# Side-chain swaps in a minibinder against IscA

An arginine flanked by two phenylalanines marked one side of the binding site on IscA, an Fe-S cluster assembly iron-binding protein from Pseudonocardiaceae. The site also took in an exposed strand and the loops at either end of it.

Target sequence: MLLITPDAGLAIQALTEQAGVAVDGGLRIDTLSANGSVPNFALSIAALPDEADQVVTEETTGSRVLLDSLTASYLADQELDVSSDAEGAFRFRFTPTAQAD

Starting minibinder, 80 residues: SNEPPVKDKGKYSKNPYVIFVSGPLPPNISEEELEEAAEEEEEEAIEYLIERFGISEEEAKKRIKVFKDKGNLLIIRFIN

Folding the sequences together gives this model.
Amino acid sequence: MLLITPDAGLAIQALTEQAGVAVDGGLRIDTLSANGSVPNFALSIAALPDEADQVVTEETTGSRVLLDSLTASYLADQELDVSSDAEGAFRFRFTPTAQAD
Amino acid sequence: SNEPPVKDKGKYSKNPYVIFVSGPLPPNISEEELEEAAEEEEEEAIEYLIERFGISEEEAKKRIKVFKDKGNLLIIRFIN
């Protein structure tokens, strides 16, 4: 199951607040068509999960990540982390989890 | 329209925030292979923006900022 760092949780909280999204909203991750062996993901703020979405909650912030089943499978052994660049934009990234079986 | 066109548009705020993130790159990827992957990911991002938000290709290209960081590819999009 995708893990979410506290820093990523704070970033998602800030983005959902800026977007005016309700408590059921969060960061949605979509899998785009892969180019060869490298998948590409789109991260966006969604107001509501789709009916079949998996919802992953970061416990420190209550922030939510919304995944379809394909994306959840791709990210099952990953951790979502974030840093800020010099302009204050968030840079999300996926890293292998230390607890991935 | 009888299609479900509002599904994606109705779920998102009027101030969209979208970024694109690659999965882990192979450690042996060449500079040429990395360049090709980046171009393909940029094209995929542009197509996603056009379909999701109804902007033109020219507008999508203007709003994409691409970063490369030691074998990782990160695309940061700024809208507004």

All structures and effects on binding described here were computed, not measured.

In the starting model, the binder's third strand paired with the target's exposed strand, with backbone hydrogen bonds from binder Ile19 and Val21 to target Leu43 and Phe41. The binder's first helix lay against target Asp30, Leu32 and Asn40. Each candidate was made from the template, meaning the best design so far, and compared with it. All swaps were in the binder.

## F20Y

Adding a hydroxyl to Phe20, in the binder's third strand, gave a predicted loss. The phenylalanine had rested against target Leu32 and Ala42, whereas the tyrosine candidate could not be placed reliably on the target. That nonpolar patch probably offered the hydroxyl nothing to compensate for leaving water.

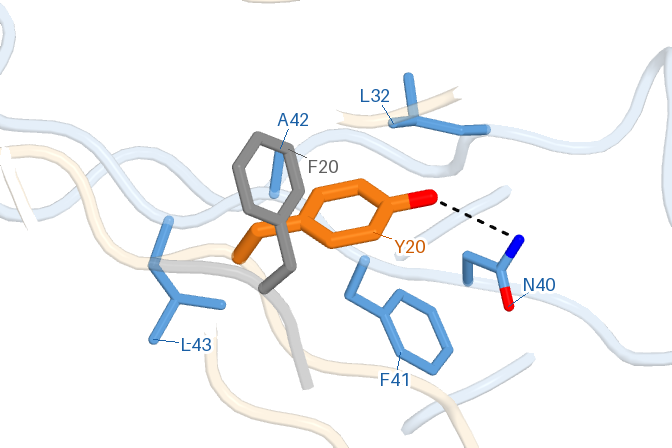
F20Y near target Leu32 and Ala42, with the old side chain in gray, the new one in orange and target residues in blue. Here and below, any dashes link polar atoms that lie close in one sampled model; the text goes by what most predictions agree on, which may be fewer bonds.

## Y48F

Removing the hydroxyl from Tyr48, in the binder's first helix, left predicted affinity about the same. The hydrogen bond to target Asp30 disappeared, but the ring lay against Asp30, Leu32 and Ala42, suggesting that ring contact was sufficient here. The template kept tyrosine.

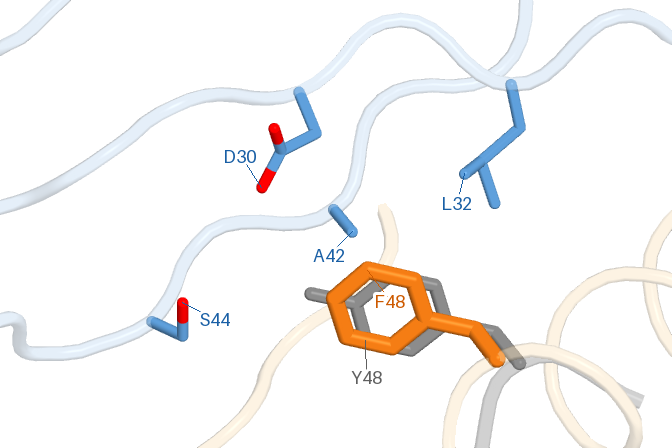
Y48F beside target Asp30, Leu32 and Ala42.

## G23P

Proline in place of the binder's loop residue Gly23 made no appreciable difference to predicted affinity. Glycine's backbone hydrogen bond with target Pro39 gave way to proline contacts with Val38, Pro39 and Asn40. The binder shifted, and its Asp69 formed a salt bridge with target Arg91. These changes may have cancelled out, and the swap was not kept.

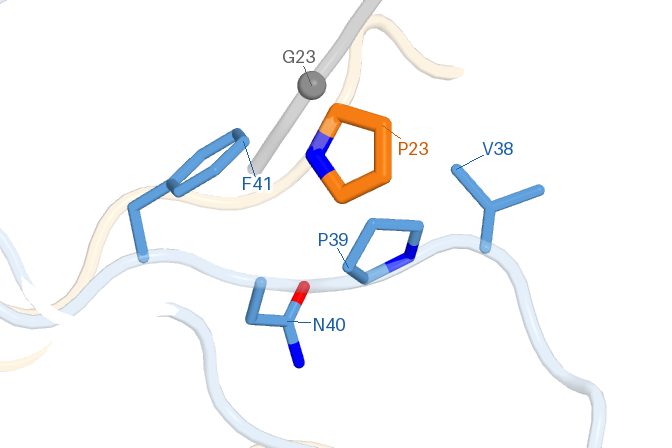
G23P alongside target Val38, Pro39 and Asn40.

## E44M

This first-helix swap was neutral in the prediction. Binder Glu44 had hydrogen-bonded to target Asn40, while methionine leaned on target Ser33 instead. The exchange appeared to be an even one, and glutamate stayed.

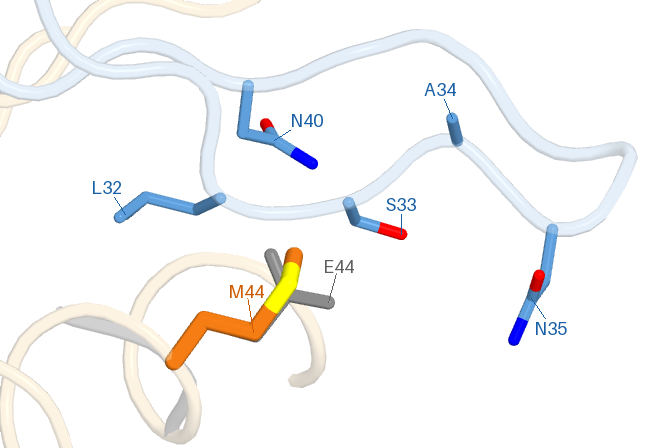
E44M with target Ser33 and Asn40.

## S22E

Predicted affinity was lower with glutamate at binder position 22, just past the third strand. Serine had only grazed target Val38 through Phe41 and Phe94, and the candidate had no dependable docking arrangement. A longer, charged side chain may have been hard to fit so near the paired backbones.

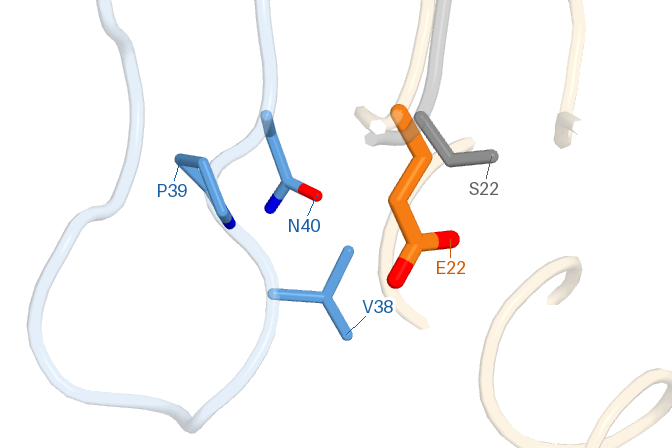
S22E next to target Val38, Pro39 and Asn40.

## K65R and L74E

Together, these swaps in the fourth and fifth strands left predicted affinity essentially unchanged. Binder Lys65 had formed a salt bridge with target Glu87, and Leu74 had brushed target Arg91 and Phe92. Neither replacement held a lasting contact, although a new bridge from binder Asp69 to target Arg91 may have compensated. Neither swap was retained.

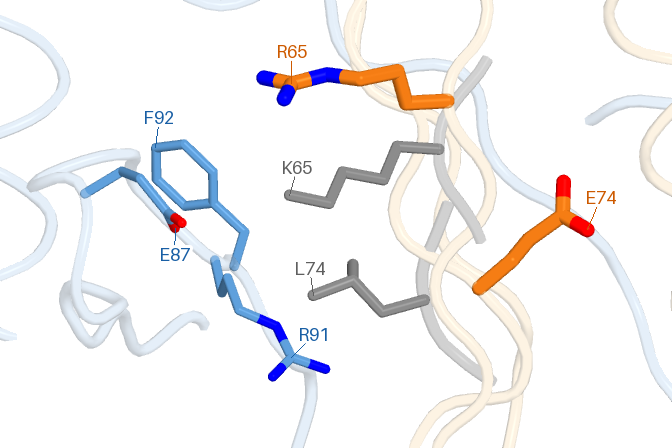
K65R and L74E with target Glu87, Arg91 and Phe92.

## V18R

A large predicted loss followed when arginine replaced Val18 in the binder's third strand. Valine had made only marginal contact with target Leu43 and Ser44, yet the candidate's placement became uncertain. Valine's branched shape favors strands, and a long, charged substitute plausibly disturbed the pairing.

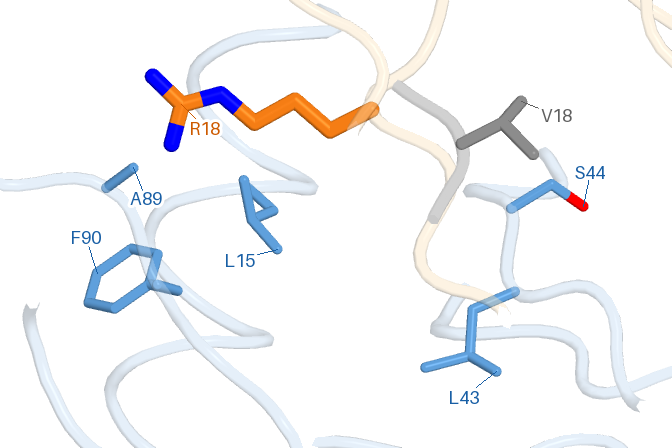
V18R among target Leu15, Leu43, Ser44 and Phe90.

## Y12I

Isoleucine at position 12, in the binder's second strand, brought neither a predicted gain nor a loss. Tyrosine had lain against target Ile45 and Ala46, while isoleucine found no regular partner. Those ring contacts seemed dispensable, and the template was left as it was.

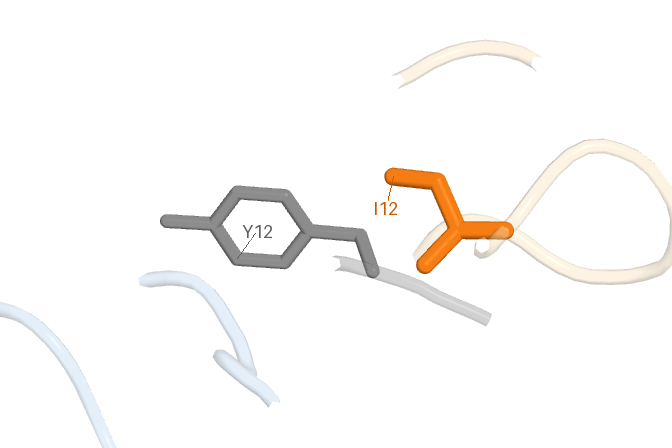
Y12I with the old binder overlaid on the new pose and no target residue near enough to draw.

## E40T and E44H

Predicted affinity held level with this pair of first-helix swaps, which were not carried forward. Binder position 40 lost a faint contact with target Asn35, and His44 merely skimmed target Asn40, where glutamate had made a hydrogen bond. Binder Glu41 picked up a hydrogen bond to Asn40, perhaps filling the gap.

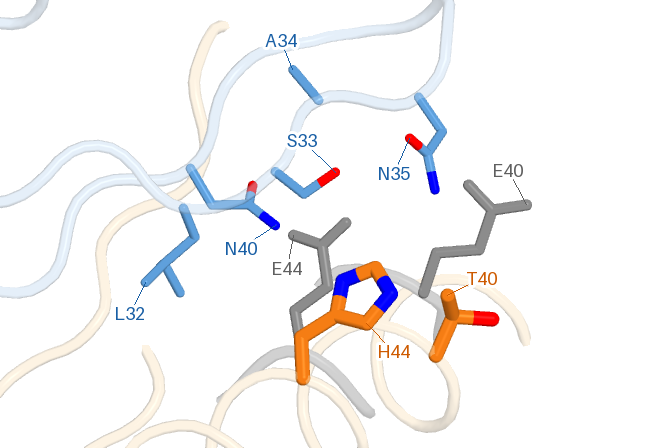
E40T and E44H near target Asn35 and Asn40.

## S13L

Leucine in place of Ser13, in the binder's second strand, produced a predicted gain. Neither residue touched the target consistently. Elsewhere, binder Tyr17 gained a backbone hydrogen bond and packing with target Ile45, and binder Tyr48 settled against target Asp30. The benefit may therefore have been indirect, through longer strand pairing. This candidate became the template.

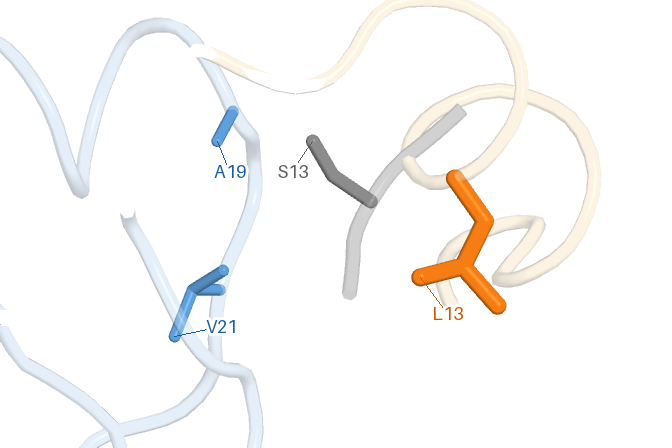
S13L with target Ala19 and Val21.

## E3Y

Predicted affinity was much higher with tyrosine at position 3, in the loop near the binder's amino terminus. Neither glutamate nor tyrosine had a stable target partner, so direct contacts did not explain the result.

Elsewhere, binder Asn15 met target Gln18, the backbone of binder Gly23 hydrogen-bonded to target Asn40, and binder Pro24 took over from Leu25 against target Val38. Binder Glu41 lost its packing with Asn40. E3Y joined S13L in the template.

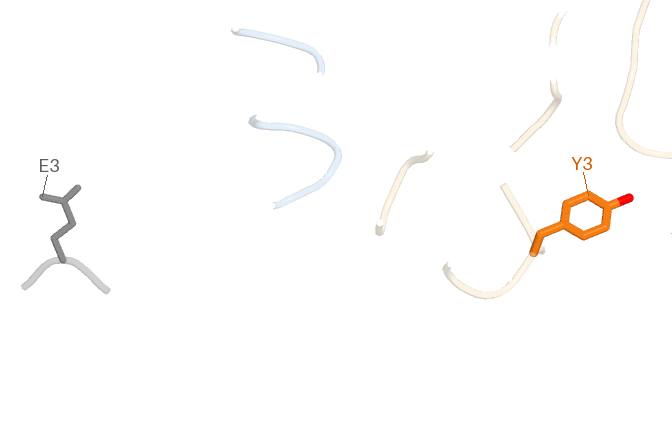
E3Y with the old binder superimposed on the new pose and no target residue within drawing range.

## D8Y and R52T

These swaps, in the first strand and first helix, caused a large predicted loss. In the template, binder Asp8 hydrogen-bonded to the backbone of target Ala47, and binder Arg52 to target Ser44 and the Ile45 backbone. The candidate yielded no trustworthy pose. Losing these polar links was a plausible cause, but the two swaps could not be judged separately.

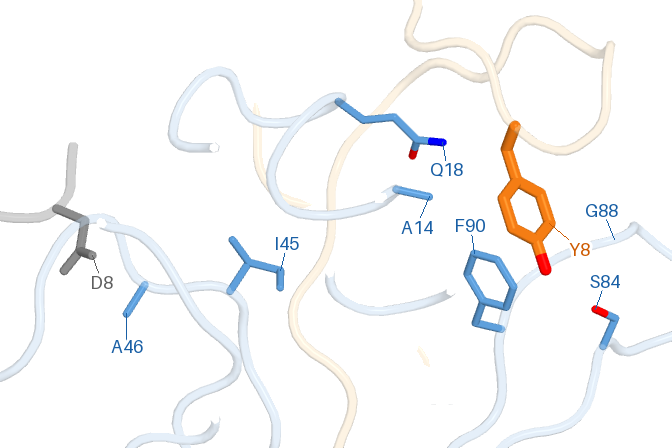
D8Y, with the candidate laid onto the earlier design's pose, near target Gln18, Ile45 and Ala46.

## F20L and I75V

Shrinking these two side chains, in the third and fifth strands, made predicted affinity much lower. Binder Leu20 still reached target Leu32 and Ala42, while Val75 lacked isoleucine's light touch on target Arg91. Binder Tyr17 lost its packing with target Ile45, and binder Arg52 came near the like-charged target Arg28. Smaller residues may have supported the interface less well, though neither swap was tested alone.

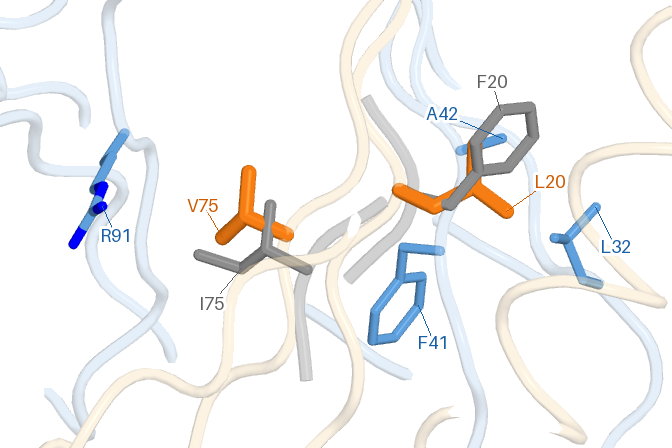
F20L and I75V with target Leu32, Ala42 and Arg91.

## N15L

Replacing the binder's loop residue Asn15 with leucine led to a large predicted loss. Asparagine had rested on target Gln18 and hydrogen-bonded to its backbone. Leucine, similar in size but lacking the amide, kept neither contact. The binder shifted, and its Asp8, Lys9 and Lys11 lost their links to target Ala47 and Asp50. New contacts, including a salt bridge from binder Arg52 to target Asp30, apparently could not compensate.

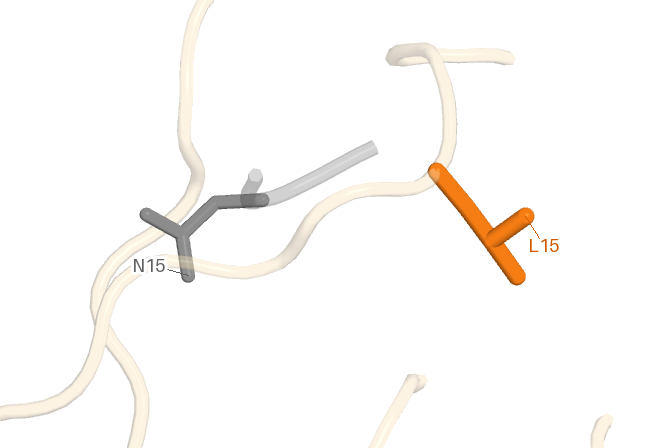
N15L with the old binder placed on the new pose and no target residue close enough to show.

## Y17I and V18I

With isoleucine at both of these third-strand positions, predicted affinity was far lower. Binder Tyr17 had contacted target Leu15, Ile45, Phe90 and Phe92 and hydrogen-bonded to the Phe90 backbone. Ile17 kept only the Leu15 contact and backbone pairing with Ile45. Binder position 18 touched target Ser44 either way, while binder Leu13 and Asn15 let go of target Val21 and Gln18. The contacts pointed to the missing tyrosine, but no candidate isolated it.

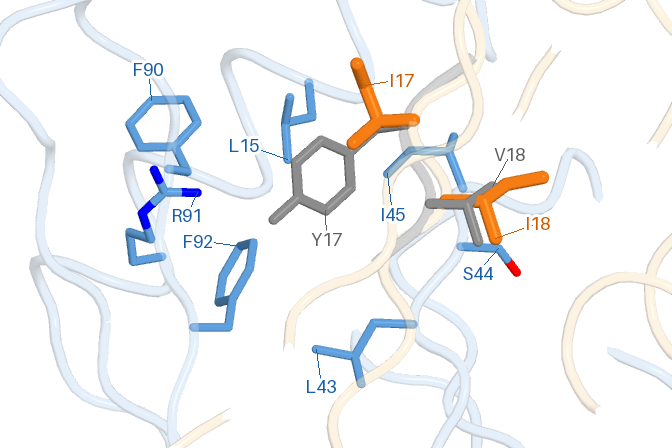
Y17I and V18I among target Leu15, Ser44, Ile45, Phe90 and Phe92.

## D8E

Lengthening Asp8 by one carbon, in the binder's first strand, resulted in a predicted loss. Glutamate preserved the hydrogen bond to the target's Ala47 backbone and added contact with Ala46. However, binder Gly23 and Pro24 lost their links to target Asn40 and Val38. The extra reach may have unsettled the opposite end of the interface.

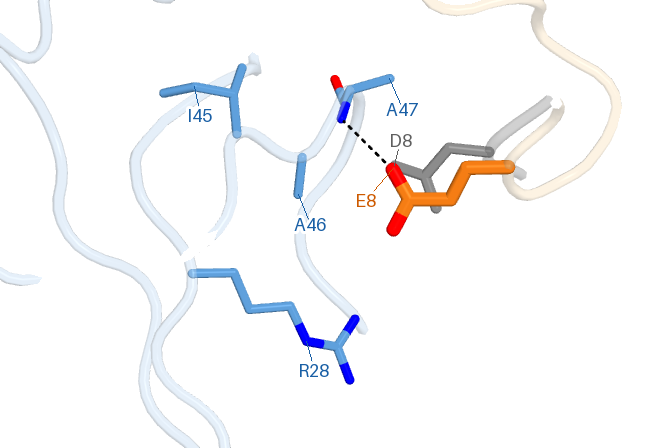
D8E beside target Ala46 and Ala47.

## F67W

Predicted affinity was lower when tryptophan replaced Phe67 in the binder's fourth strand. Both rings made only glancing contact with target Arg91. The added bulk brought no new interaction, and the contacts left the loss unexplained.

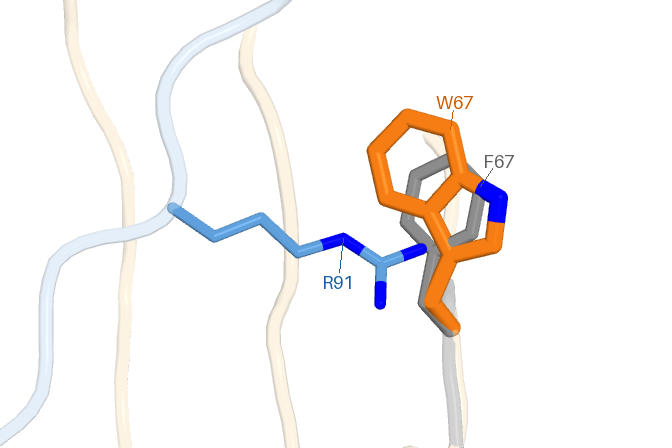
F67W next to target Arg91.

## K9H

Histidine at the binder's loop position 9 brought a large predicted loss. Lysine had lain against target Asp50 in a salt bridge, whereas histidine, shorter and mostly uncharged, met target Ala46 instead. The pose moved, adding some contacts but separating binder Asp8 and Lys11 from target Ala47, and binder Leu13 from target Val21. The charge pair probably helped hold this end in place.

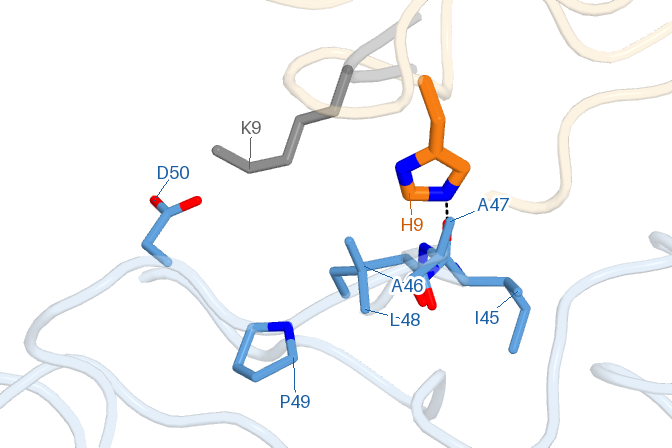
K9H with target Ala46, Ala47 and Asp50.

## E41F and F67E

Combining these swaps, in the first helix and fourth strand, gave a predicted gain. Both old residues had been at the fringe of contact. Now binder Phe41 lay against target Asn40, and binder Glu67 formed a salt bridge with target Arg91.

Binder Ile19 and Ile75 also met Arg91, though Ile19 left target Phe92. Binder Arg77 lost its contacts with target Glu87 and Ala89 and sat near Arg91's like charge. A flat ring can cover an amide and a carboxylate complements arginine, so either swap or both could have helped. Both were kept.

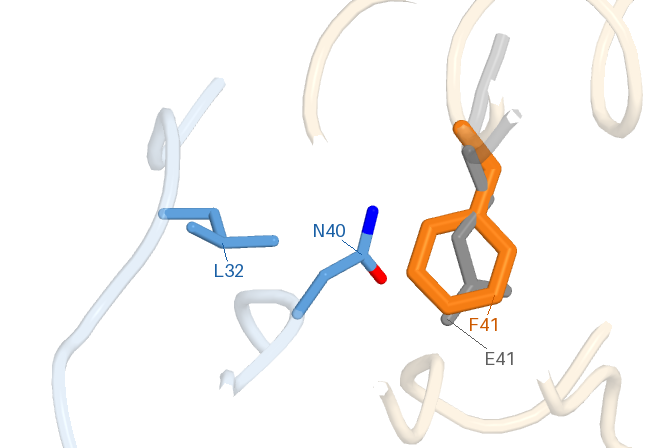
E41F near target Leu32 and Asn40.

## The resulting design

The best design overall carried E3Y, S13L, E41F and F67E. Its predicted affinity was much higher than that of the start, and its interface was modelled with confidence.

Final sequence: SNYPPVKDKGKYLKNPYVIFVSGPLPPNISEEELEEAAEEFEEEAIEYLIERFGISEEEAKKRIKVEKDKGNLLIIRFIN

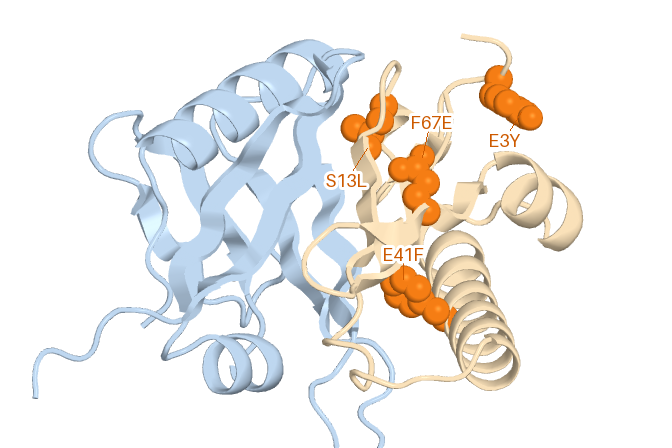
The whole final complex, with the target in pale blue, the binder in pale orange and side chains that differ from the start as orange spheres.

## What this target wanted from a binder

The predictions favored a binder strand whose positions 17, 19 and 21 paired with target Ile45, Leu43 and Phe41. Along it, they favored tyrosine at 17 against target Leu15, Phe90 and Phe92, branched nonpolar residues at 18, 19 and 21, and phenylalanine at 20.

At one end, the preferred anchors were polar: a short acid at binder position 8 for the target's Ala47 backbone, lysine at 9 for target Asp50, and asparagine at 15 for target Gln18. Binder Arg52 added hydrogen bonds to the target strand. Phenylalanine at 41 and glutamate at 67, facing target Asn40 and Arg91, were favored as a pair, while binder Tyr3 and Leu13 seemed to help indirectly. Binder positions 12, 23, 44 and 48 tolerated the alternatives tried.

The predictions argued against arginine at binder position 18, glutamate at 22, a hydroxyl on the ring at 20 and tryptophan at 67. They also disfavored altering the polar anchors, even by a single carbon.